Student: The target is a putative quinol monooxygenase from an unclassified Parabacteroides, and the starting design is an 86-residue minibinder. How does it sit?

Target: MKKMLFSLACGLILLSGCNQPAAEKAAGDGCCGISKDSMQIVMNIPMKIKPESLSAYLAAFEKCRQGTLQEPGVIEYETFRSLTDSTELFLFERWKDTPSHKAHMETPHFKQYKEETTGMRDTTFSKKTVVTYVCPAVNP

Starting design: MIINIILRGKKVTEKLINEIKDIVEEFMSDDDVDHFGFSKRAIFVQVDPDDNEENFKKLRKKMQEFVKKNKGMRVIFQFYEDSEEE

Predicted starting complex, target first:
Amino acid sequence: MKKMLFSLACGLILLSGCNQPAAEKAAGDGCCGISKDSMQIVMNIPMKIKPESLSAYLAAFEKCRQGTLQEPGVIEYETFRSLTDSTELFLFERWKDTPSHKAHMETPHFKQYKEETTGMRDTTFSKKTVVTYVCPAVNP
Amino acid sequence: MIINIILRGKKVTEKLINEIKDIVEEFMSDDDVDHFGFSKRAIFVQVDPDDNEENFKKLRKKMQEFVKKNKGMRVIFQFYEDSEEE
Repeated sequence: MKKMLFSLACGLILLSGCNQPAAEKAAGDGCCGISKDSMQIVMNIPMKIKPESLSAYLAAFEKCRQGTLQEPGVIEYETFRSLTDSTELFLFERWKDTPSHKAHMETPHFKQYKEETTGMRDTTFSKKTVVTYVCPAVNP
Repeated sequence: MIINIILRGKKVTEKLINEIKDIVEEFMSDDDVDHFGFSKRAIFVQVDPDDNEENFKKLRKKMQEFVKKNKGMRVIFQFYEDSEEE
């Protein structure tokens, strides 16, 4: 399968279709008649940071968090430190919809965070990320 | 079912962490608790009570009582099923 052509098509679709294809898919897929693109995303991301990198990681994350909190689609964006292992973190994200989360990944502050934190995670850490889609509350 | 319990509204101190830990341990076993952590701003507890739903109801009530007694604090409960891993 030709990987390069697929990547270019994905990039062009995102640029030309971000405002239209997601809106058109809002009808009918995901849970109970609500498009998955309209559902909130909750991300539960356990990670372990190399001890020598922990201070630098937390600084880079906080800088990214400050930018992320200005994004219109963010609901939660915070990392929690484990009570039992000071190098284990639990990143908690909540987004209003899938387009908002995708837009976040294109921001300068997210890209800077990824660049600054390259190599800081312990890759032998085996706890897995869980992504959950939650129907927005209709009425509290 | 996975449930996130998020406490916000007060500076997180060792005393507060221990108070919340005591409440959680009254109703949930170690096997029920997937994550227990903190930041400067919040305490995060993730539970998967499975067959322990009655004790979870008691935990929820106790947490709601705790925050009512602590001006400015609030607790958020988020309920969801496991979904695809990333």

Tutor: It lies against the target's beta strands. Binder Phe36 and Phe38 form backbone hydrogen bonds with target Leu83 and Arg81. Binder Ile6, His35, Ala42 and Phe44 cover an aromatic patch made of target Phe80, Phe90 and Phe92, while binder Arg8 and Arg41 form salt bridges to nearby glutamates. All the structures and outcomes here come from a prediction model, and real binding may differ.

Student: Take G37Y+E84L. Binder Gly37, in the second strand, grazes target Phe80 through Leu83, and binder Glu84 brushes Val130 and Val131. Would this mutant be predicted to improve our hit?

Tutor: No, it is a large setback, with no reliable placement on the target. Perhaps tyrosine finds no room where glycine lets the strands approach, but either mutation could be responsible.

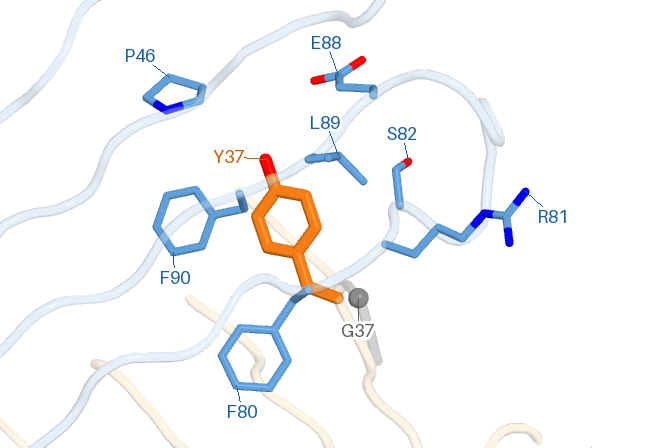
G37Y laid onto the earlier pose near target Phe80, Ser82 and Phe90, with the old side chain gray, the new one orange and target residues blue. Dashes in these pictures mark polar contacts in a single prediction; the description keeps to bonds found in a majority of the models.

Student: Binder Phe44, in the third strand, rests on target Phe80, Phe90 and Phe92. After F44W, is binding expected to be more or less avid?

Tutor: Less avid, it seems. The binder shifts, and tryptophan keeps Phe80 and Phe90 but trades Phe92 for target Asn44. The larger ring probably fits the aromatic patch less well.

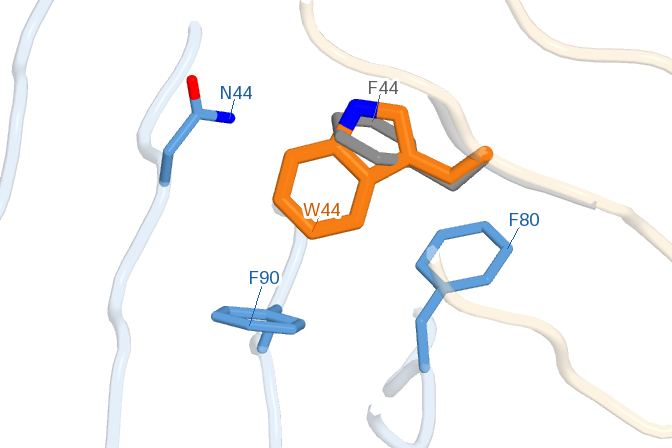
F44W beside target Asn44, Phe80 and Phe90.

Student: Binder Arg41, in a loop, pairs with target Glu78 but lies near the like charge of Arg65. How does R41G alter the modelled interaction?

Tutor: It leaves the strength essentially unaltered. The binder moves, and glycine makes no lasting contact. Losing an attraction and a repulsion together may cancel out.

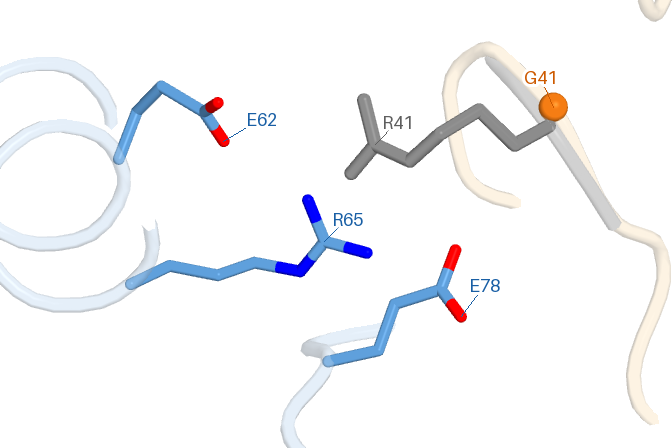
R41G with target Glu62, Arg65 and Glu78.

Student: Binder Ile6, in the first strand, touches target Phe92. Binder Ser39, in a loop, hydrogen-bonds to Glu78 and lies against Phe80. Would I6A+S39Y improve on the template, our best design so far?

Tutor: No, a severe setback is predicted, and the binding mode becomes uncertain. Alanine may leave a gap over Phe92, or tyrosine may crowd the loop; the pair cannot tell us which.

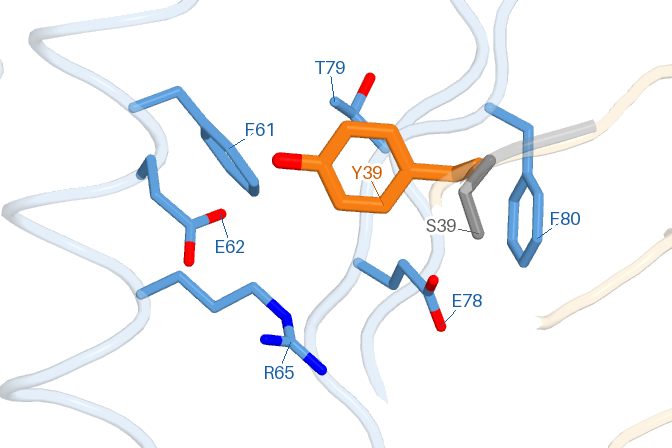
S39Y laid onto the earlier pose near target Arg65, Glu78 and Phe80.

Student: R41K+S83P changes the arginine by target Glu78 and binder Ser83, which hydrogen-bonds to the backbone of target Val131. Is predicted binding more or less avid?

Tutor: Apparently neither. Lysine finds no stable partner, and proline leans on Val130. As the binder resettles, its Asn4 hydrogen-bonds to target Asn44, its Gln46 reaches Phe90 and its Tyr80 reaches Val130. These gains may offset the lost bonds.

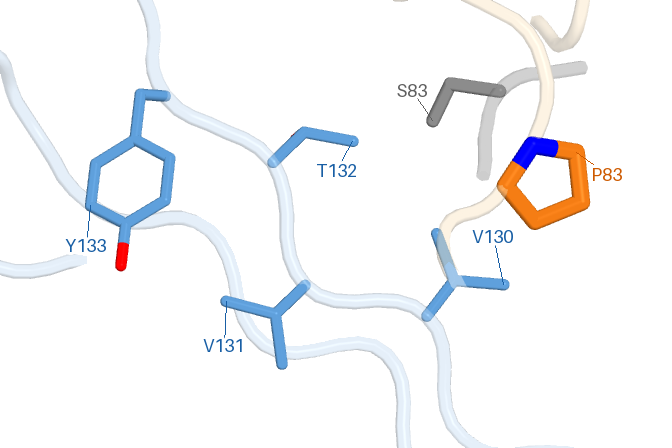
S83P with target Val130, Val131 and Thr132.

Student: Binder Phe36 meets target Leu83 through both backbone and side chain, and Arg41 has its bridge to Glu78. What does F36K+R41K do to the interaction?

Tutor: It is diminished in the prediction. The binder's new Lys36 keeps both kinds of contact in a shifted pose, while Lys41 only skims Glu78. Since R41K was tolerated alongside S83P, I suspect the lost ring, as lysine is a poorer partner for a leucine.

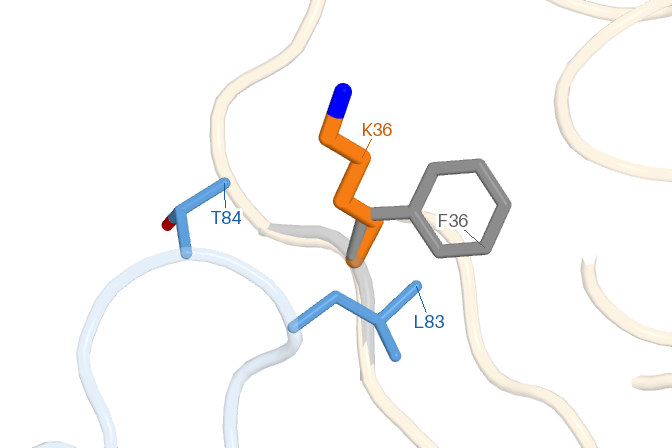
F36K beside target Leu83 and Thr84.

Student: F36Y+E85L alters that same ring on target Leu83, plus binder Glu85, which has no regular partner. Would it make a better template?

Tutor: No, it is a predicted setback. The binder shifts, tyrosine keeps the backbone bond and the packing, and Leu85 stays unengaged. The contacts don't explain the loss.

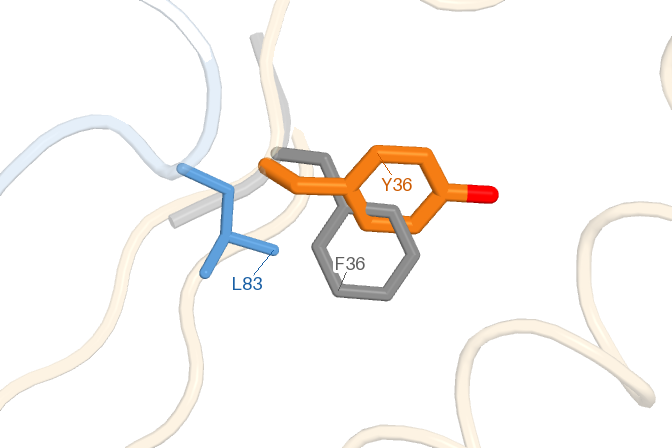
F36Y beside target Leu83.

Student: And E85Y alone, at that free position in the binder's fifth strand: more or less avid?

Tutor: Modelled binding looks unchanged. The pose adjusts, and tyrosine just brushes target Thr129. The position seems too peripheral for a ring to add much.

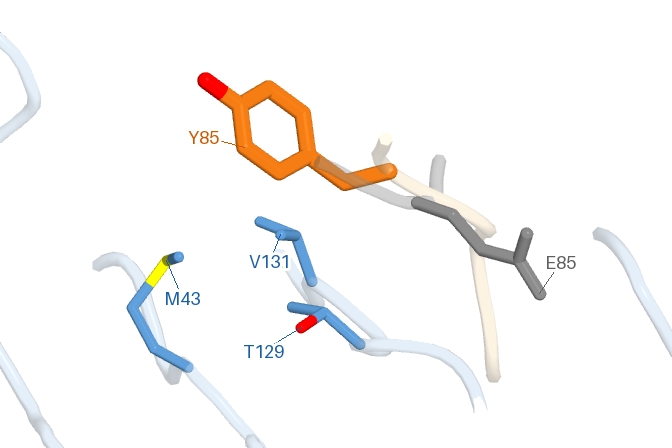
E85Y near target Met43, Thr129 and Val131.

Student: Binder Arg8, in the first strand, bridges target Glu76 and Glu78. How does R8K+E85Q, which also replaces the idle Glu85, affect the interaction?

Tutor: It is predicted to stay about the same. Lysine keeps only the Glu76 bridge, glutamine grazes Val130, and a shift lets binder Asn4 hydrogen-bond to target Asn44. Keeping a positive charge by these acids may be enough.

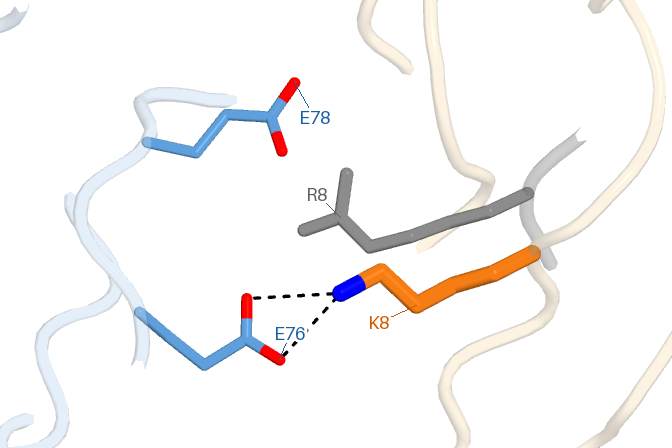
R8K with target Glu76 and Glu78.

Student: Would F36W+R41Q improve our hit? It replaces the binder's phenylalanine on target Leu83 and its arginine by Glu78.

Tutor: No, the predicted setback is large, and no trustworthy complex emerges. Position 41 tolerates even glycine, so suspicion falls on the bulky tryptophan, though it isn't tested alone.

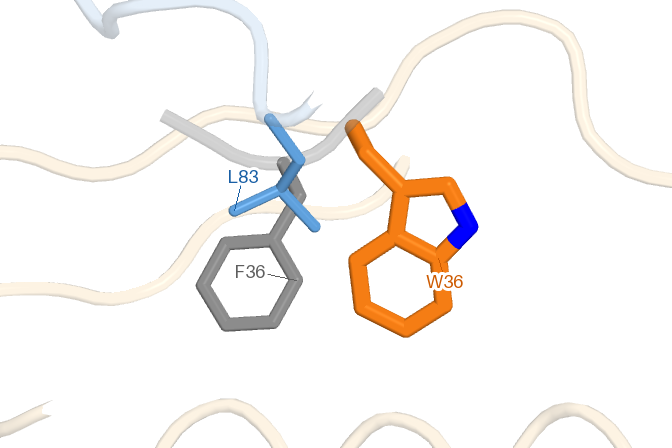
F36W with target Leu83.

Student: Back to binder Phe44, amid the target's three phenylalanines. Does F44Y make binding more or less avid?

Tutor: Less avid, by the prediction. The binder moves, and tyrosine hydrogen-bonds to target Asn44 while keeping Phe80 and Phe90. Like tryptophan, it loses Phe92, which suggests that covering the whole patch matters more than gaining a polar contact.

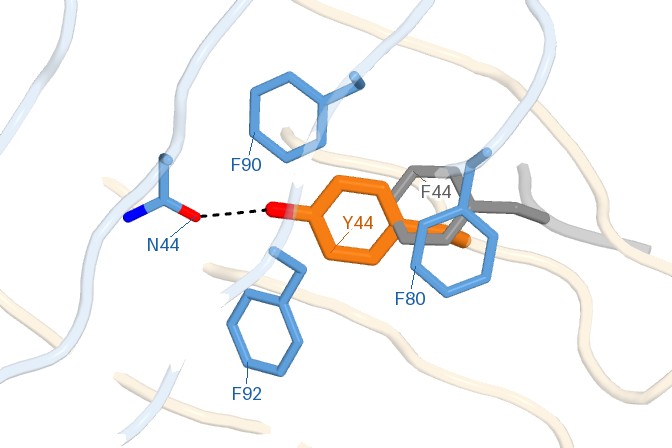
F44Y among target Asn44, Phe80, Phe90 and Phe92.

Student: Binder His35, in the second strand, lies against target Phe90. How does H35F alter the interaction?

Tutor: It is greatly enhanced in the model, and this mutant becomes the template. Phenylalanine contacts Phe80 and Ser82 as well as Phe90. In the adjusted pose, binder Asn4 hydrogen-bonds to target Asn44, binder Gln78 meets Val42, and binder Tyr80 meets Val130. A nonpolar ring probably suits this aromatic surface better than a polar imidazole, which is costlier to take out of water.

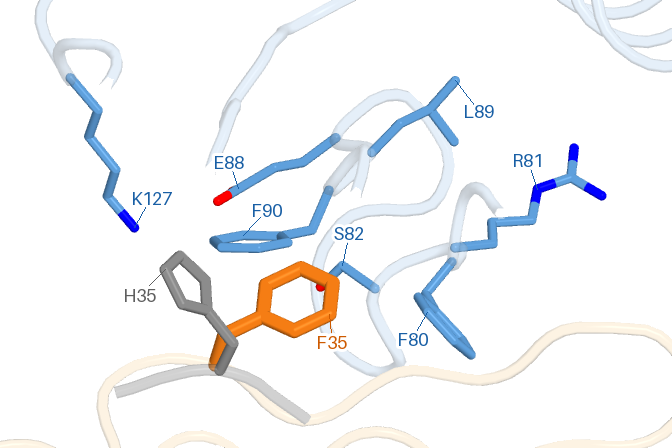
H35F with target Phe80, Ser82, Leu89 and Phe90.

Student: With Phe35 carried forward, consider R8H+A42K. Binder Arg8 serves the target's Glu76 and Glu78, and Ala42, in a loop, touches Phe80. Is this an improvement?

Tutor: No, a predicted setback. Histidine loses touch with the target, although Lys42 bridges both glutamates and still meets Phe80. The binder shifts: its Gln46 bonds to target Asn44, its Gln78 leaves Val42, and its Tyr80 exchanges Asn44 and Val130 for Val42 and Val134. Supplying the charge from another position apparently fails to compensate, though either mutation may be at fault.

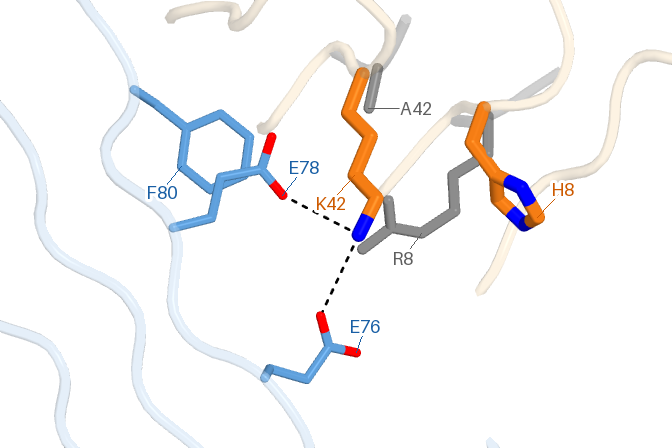
A42K and R8H with target Glu76, Glu78 and Phe80.

Student: Binder Phe35 now covers target Phe80, Ser82 and Phe90, and Glu86, at the binder's tail, touches Thr129. After F35G+E86Q, is binding more or less avid?

Tutor: Far less avid, the model suggests. Glycine hardly reaches Phe90, and glutamine has no lasting contact. With the binder displaced, its Phe44 loses target Phe92 and its Tyr80 loses Asn44. Given what H35F does alone, the missing ring is the likelier cause.

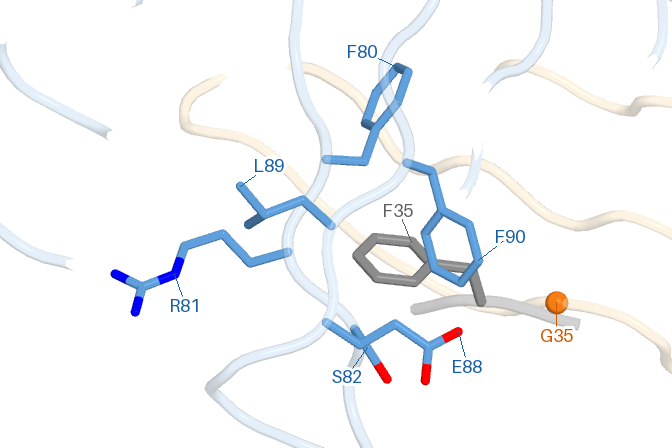
F35G with target Phe80, Ser82 and Phe90.

Student: Binder Gln46, in the third strand, rests against target Phe90 in this template. What does Q46N do to the interaction?

Tutor: The predicted interaction is sharply diminished. Asparagine only grazes Phe90, and the binder's movement takes its Tyr80 off target Val130. The same amide, one methylene shorter, seems unable to reach the ring properly.

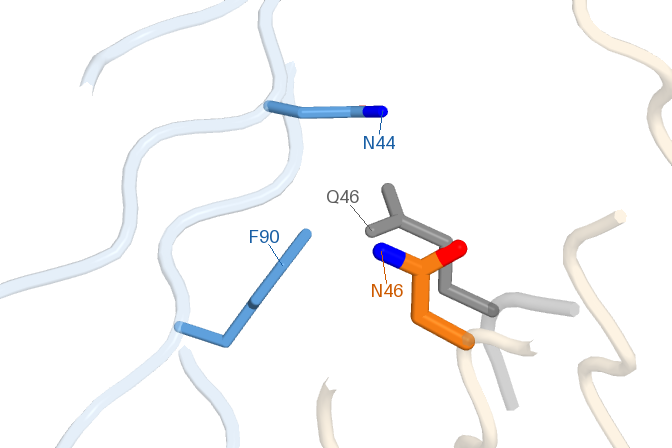
Q46N with target Asn44 and Phe90.

Student: Binder Phe38 bonds to the backbone of target Arg81 and touches Leu83. Binder Gln78, in the fourth strand, contacts Val42 and Phe92. Would F38Y+Q78L improve our hit?

Tutor: Yes, it is a predicted improvement, and both mutations join the template. Tyrosine preserves the old contacts, while leucine keeps Phe92 and exchanges Val42 for Arg94 and Asn139. The pose changes, bringing binder Arg41 against target Glu78 and the like-charged Arg65, and taking binder Tyr80 off Asn44 and Val130. Leucine plausibly suits Phe92 better than an amide does, but neither mutation can be credited separately.

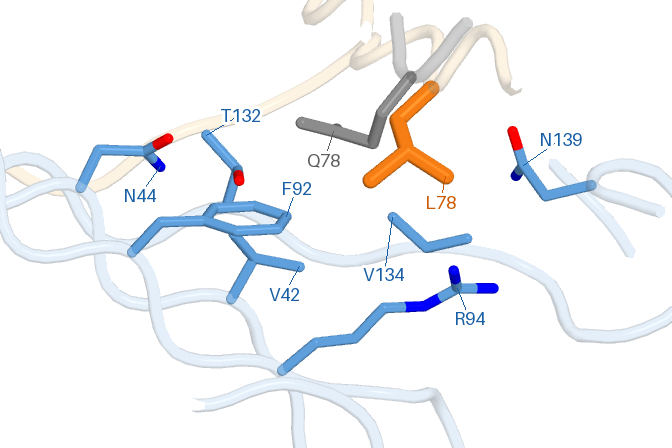
Q78L with target Val42, Phe92, Arg94 and Asn139.

Student: Binder Gln46 still lies on target Phe90. In this new template, does Q46N give more or less avid binding?

Tutor: Less avid, as modelled. Asparagine merely skims target Asn44 and Phe90. Binder Tyr80 gains a hydrogen bond to Asn44 as the pose moves, but binder Phe35 loses Leu89 and Arg41 leaves Arg65. Again, reach appears to matter.

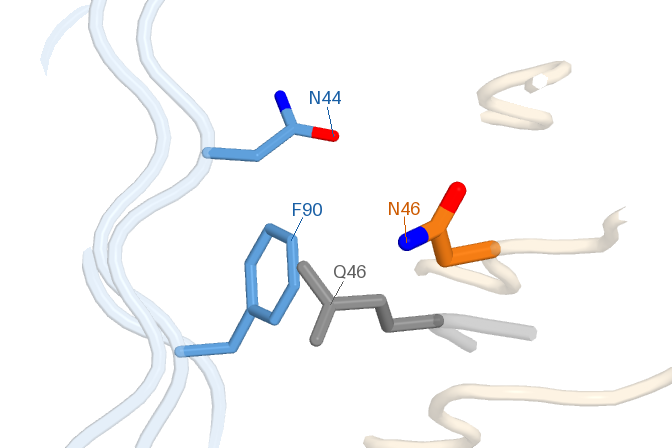
Q46N beside target Asn44 and Phe90.

Student: K21R+Q46N pairs that change over target Phe90 with one at binder Lys21, a first-helix residue without a steady partner. How is the interaction altered?

Tutor: It is diminished in the prediction. Arginine just brushes target Leu83, and asparagine again makes only glancing contacts. The shifted binder also loses its hold on Leu89 and Arg65. Since Q46N alone does much the same, the arginine seems to offer no rescue.

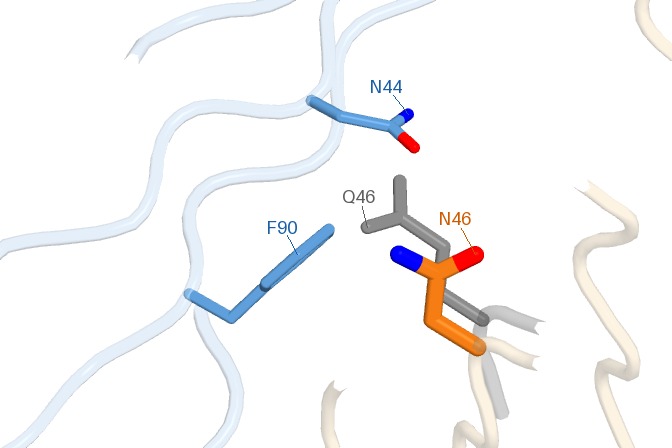
Q46N near target Asn44 and Phe90.

Student: E26K+F36L changes binder Glu26, a helix residue that doesn't engage the target, and Phe36, on target Leu83. Would it improve on the template?

Tutor: No, a setback is predicted. Lysine stays unengaged, and leucine keeps the backbone bond and the packing. But the binder shifts, its Phe35 loses target Leu89, and its Arg41 no longer rests on Arg65 and Glu78. Phenylalanine's shape may help hold the pose, though the charge reversal could also contribute.

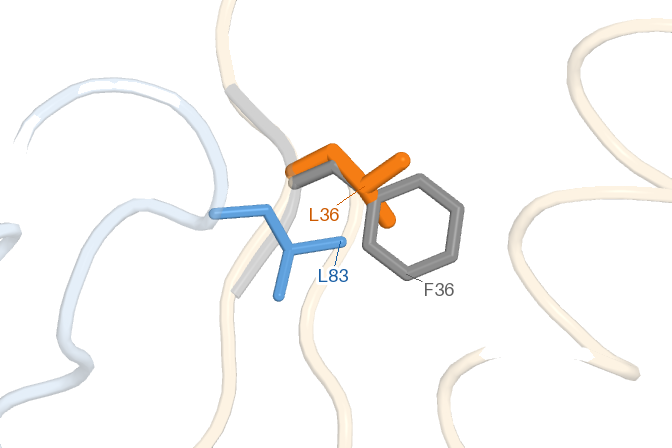
F36L beside target Leu83.

Student: Which design comes out best overall?

Tutor: The one carrying H35F+F38Y+Q78L. It is predicted to bind far better than the starting design, with a confidently modelled interface.

Final design: MIINIILRGKKVTEKLINEIKDIVEEFMSDDDVDFFGYSKRAIFVQVDPDDNEENFKKLRKKMQEFVKKNKGMRVIFLFYEDSEEE

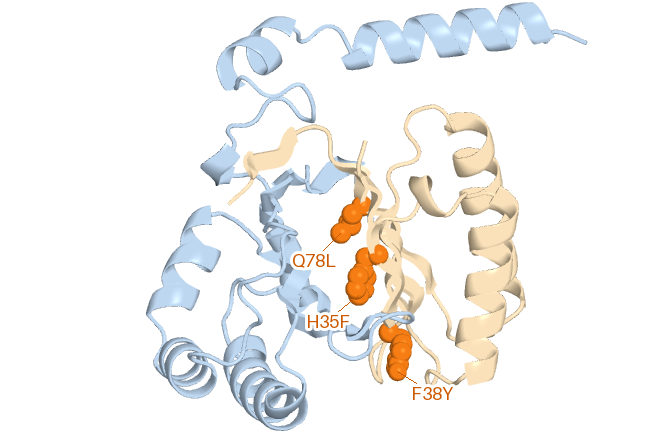
The final complex, with the target pale blue, the binder pale orange and the side chains that differ from the start as orange spheres.

Student: So what does this target want from a binder?

Tutor: The predictions favor close, mostly nonpolar cover for target Phe80, Phe90 and Phe92. On the binder, that means phenylalanine at 35 and 44, glutamine's reach at 46, and Ile6 and Leu78 against Phe92. They also favor backbone pairing with target Arg81 and Leu83, with phenylalanine at binder position 36 and phenylalanine or tyrosine at 38. The leucine and tyrosine help as a pair. A positive charge at binder position 8 seems to suit target Glu76 and Glu78, while positions 41 and 85 are more forgiving.

The predictions argue against tryptophan or tyrosine at binder position 44 and against shortening Gln46. Removing the ring at 35, replacing Phe36, or putting bulk at 37 or 39 also looks risky, although that evidence comes from paired mutations.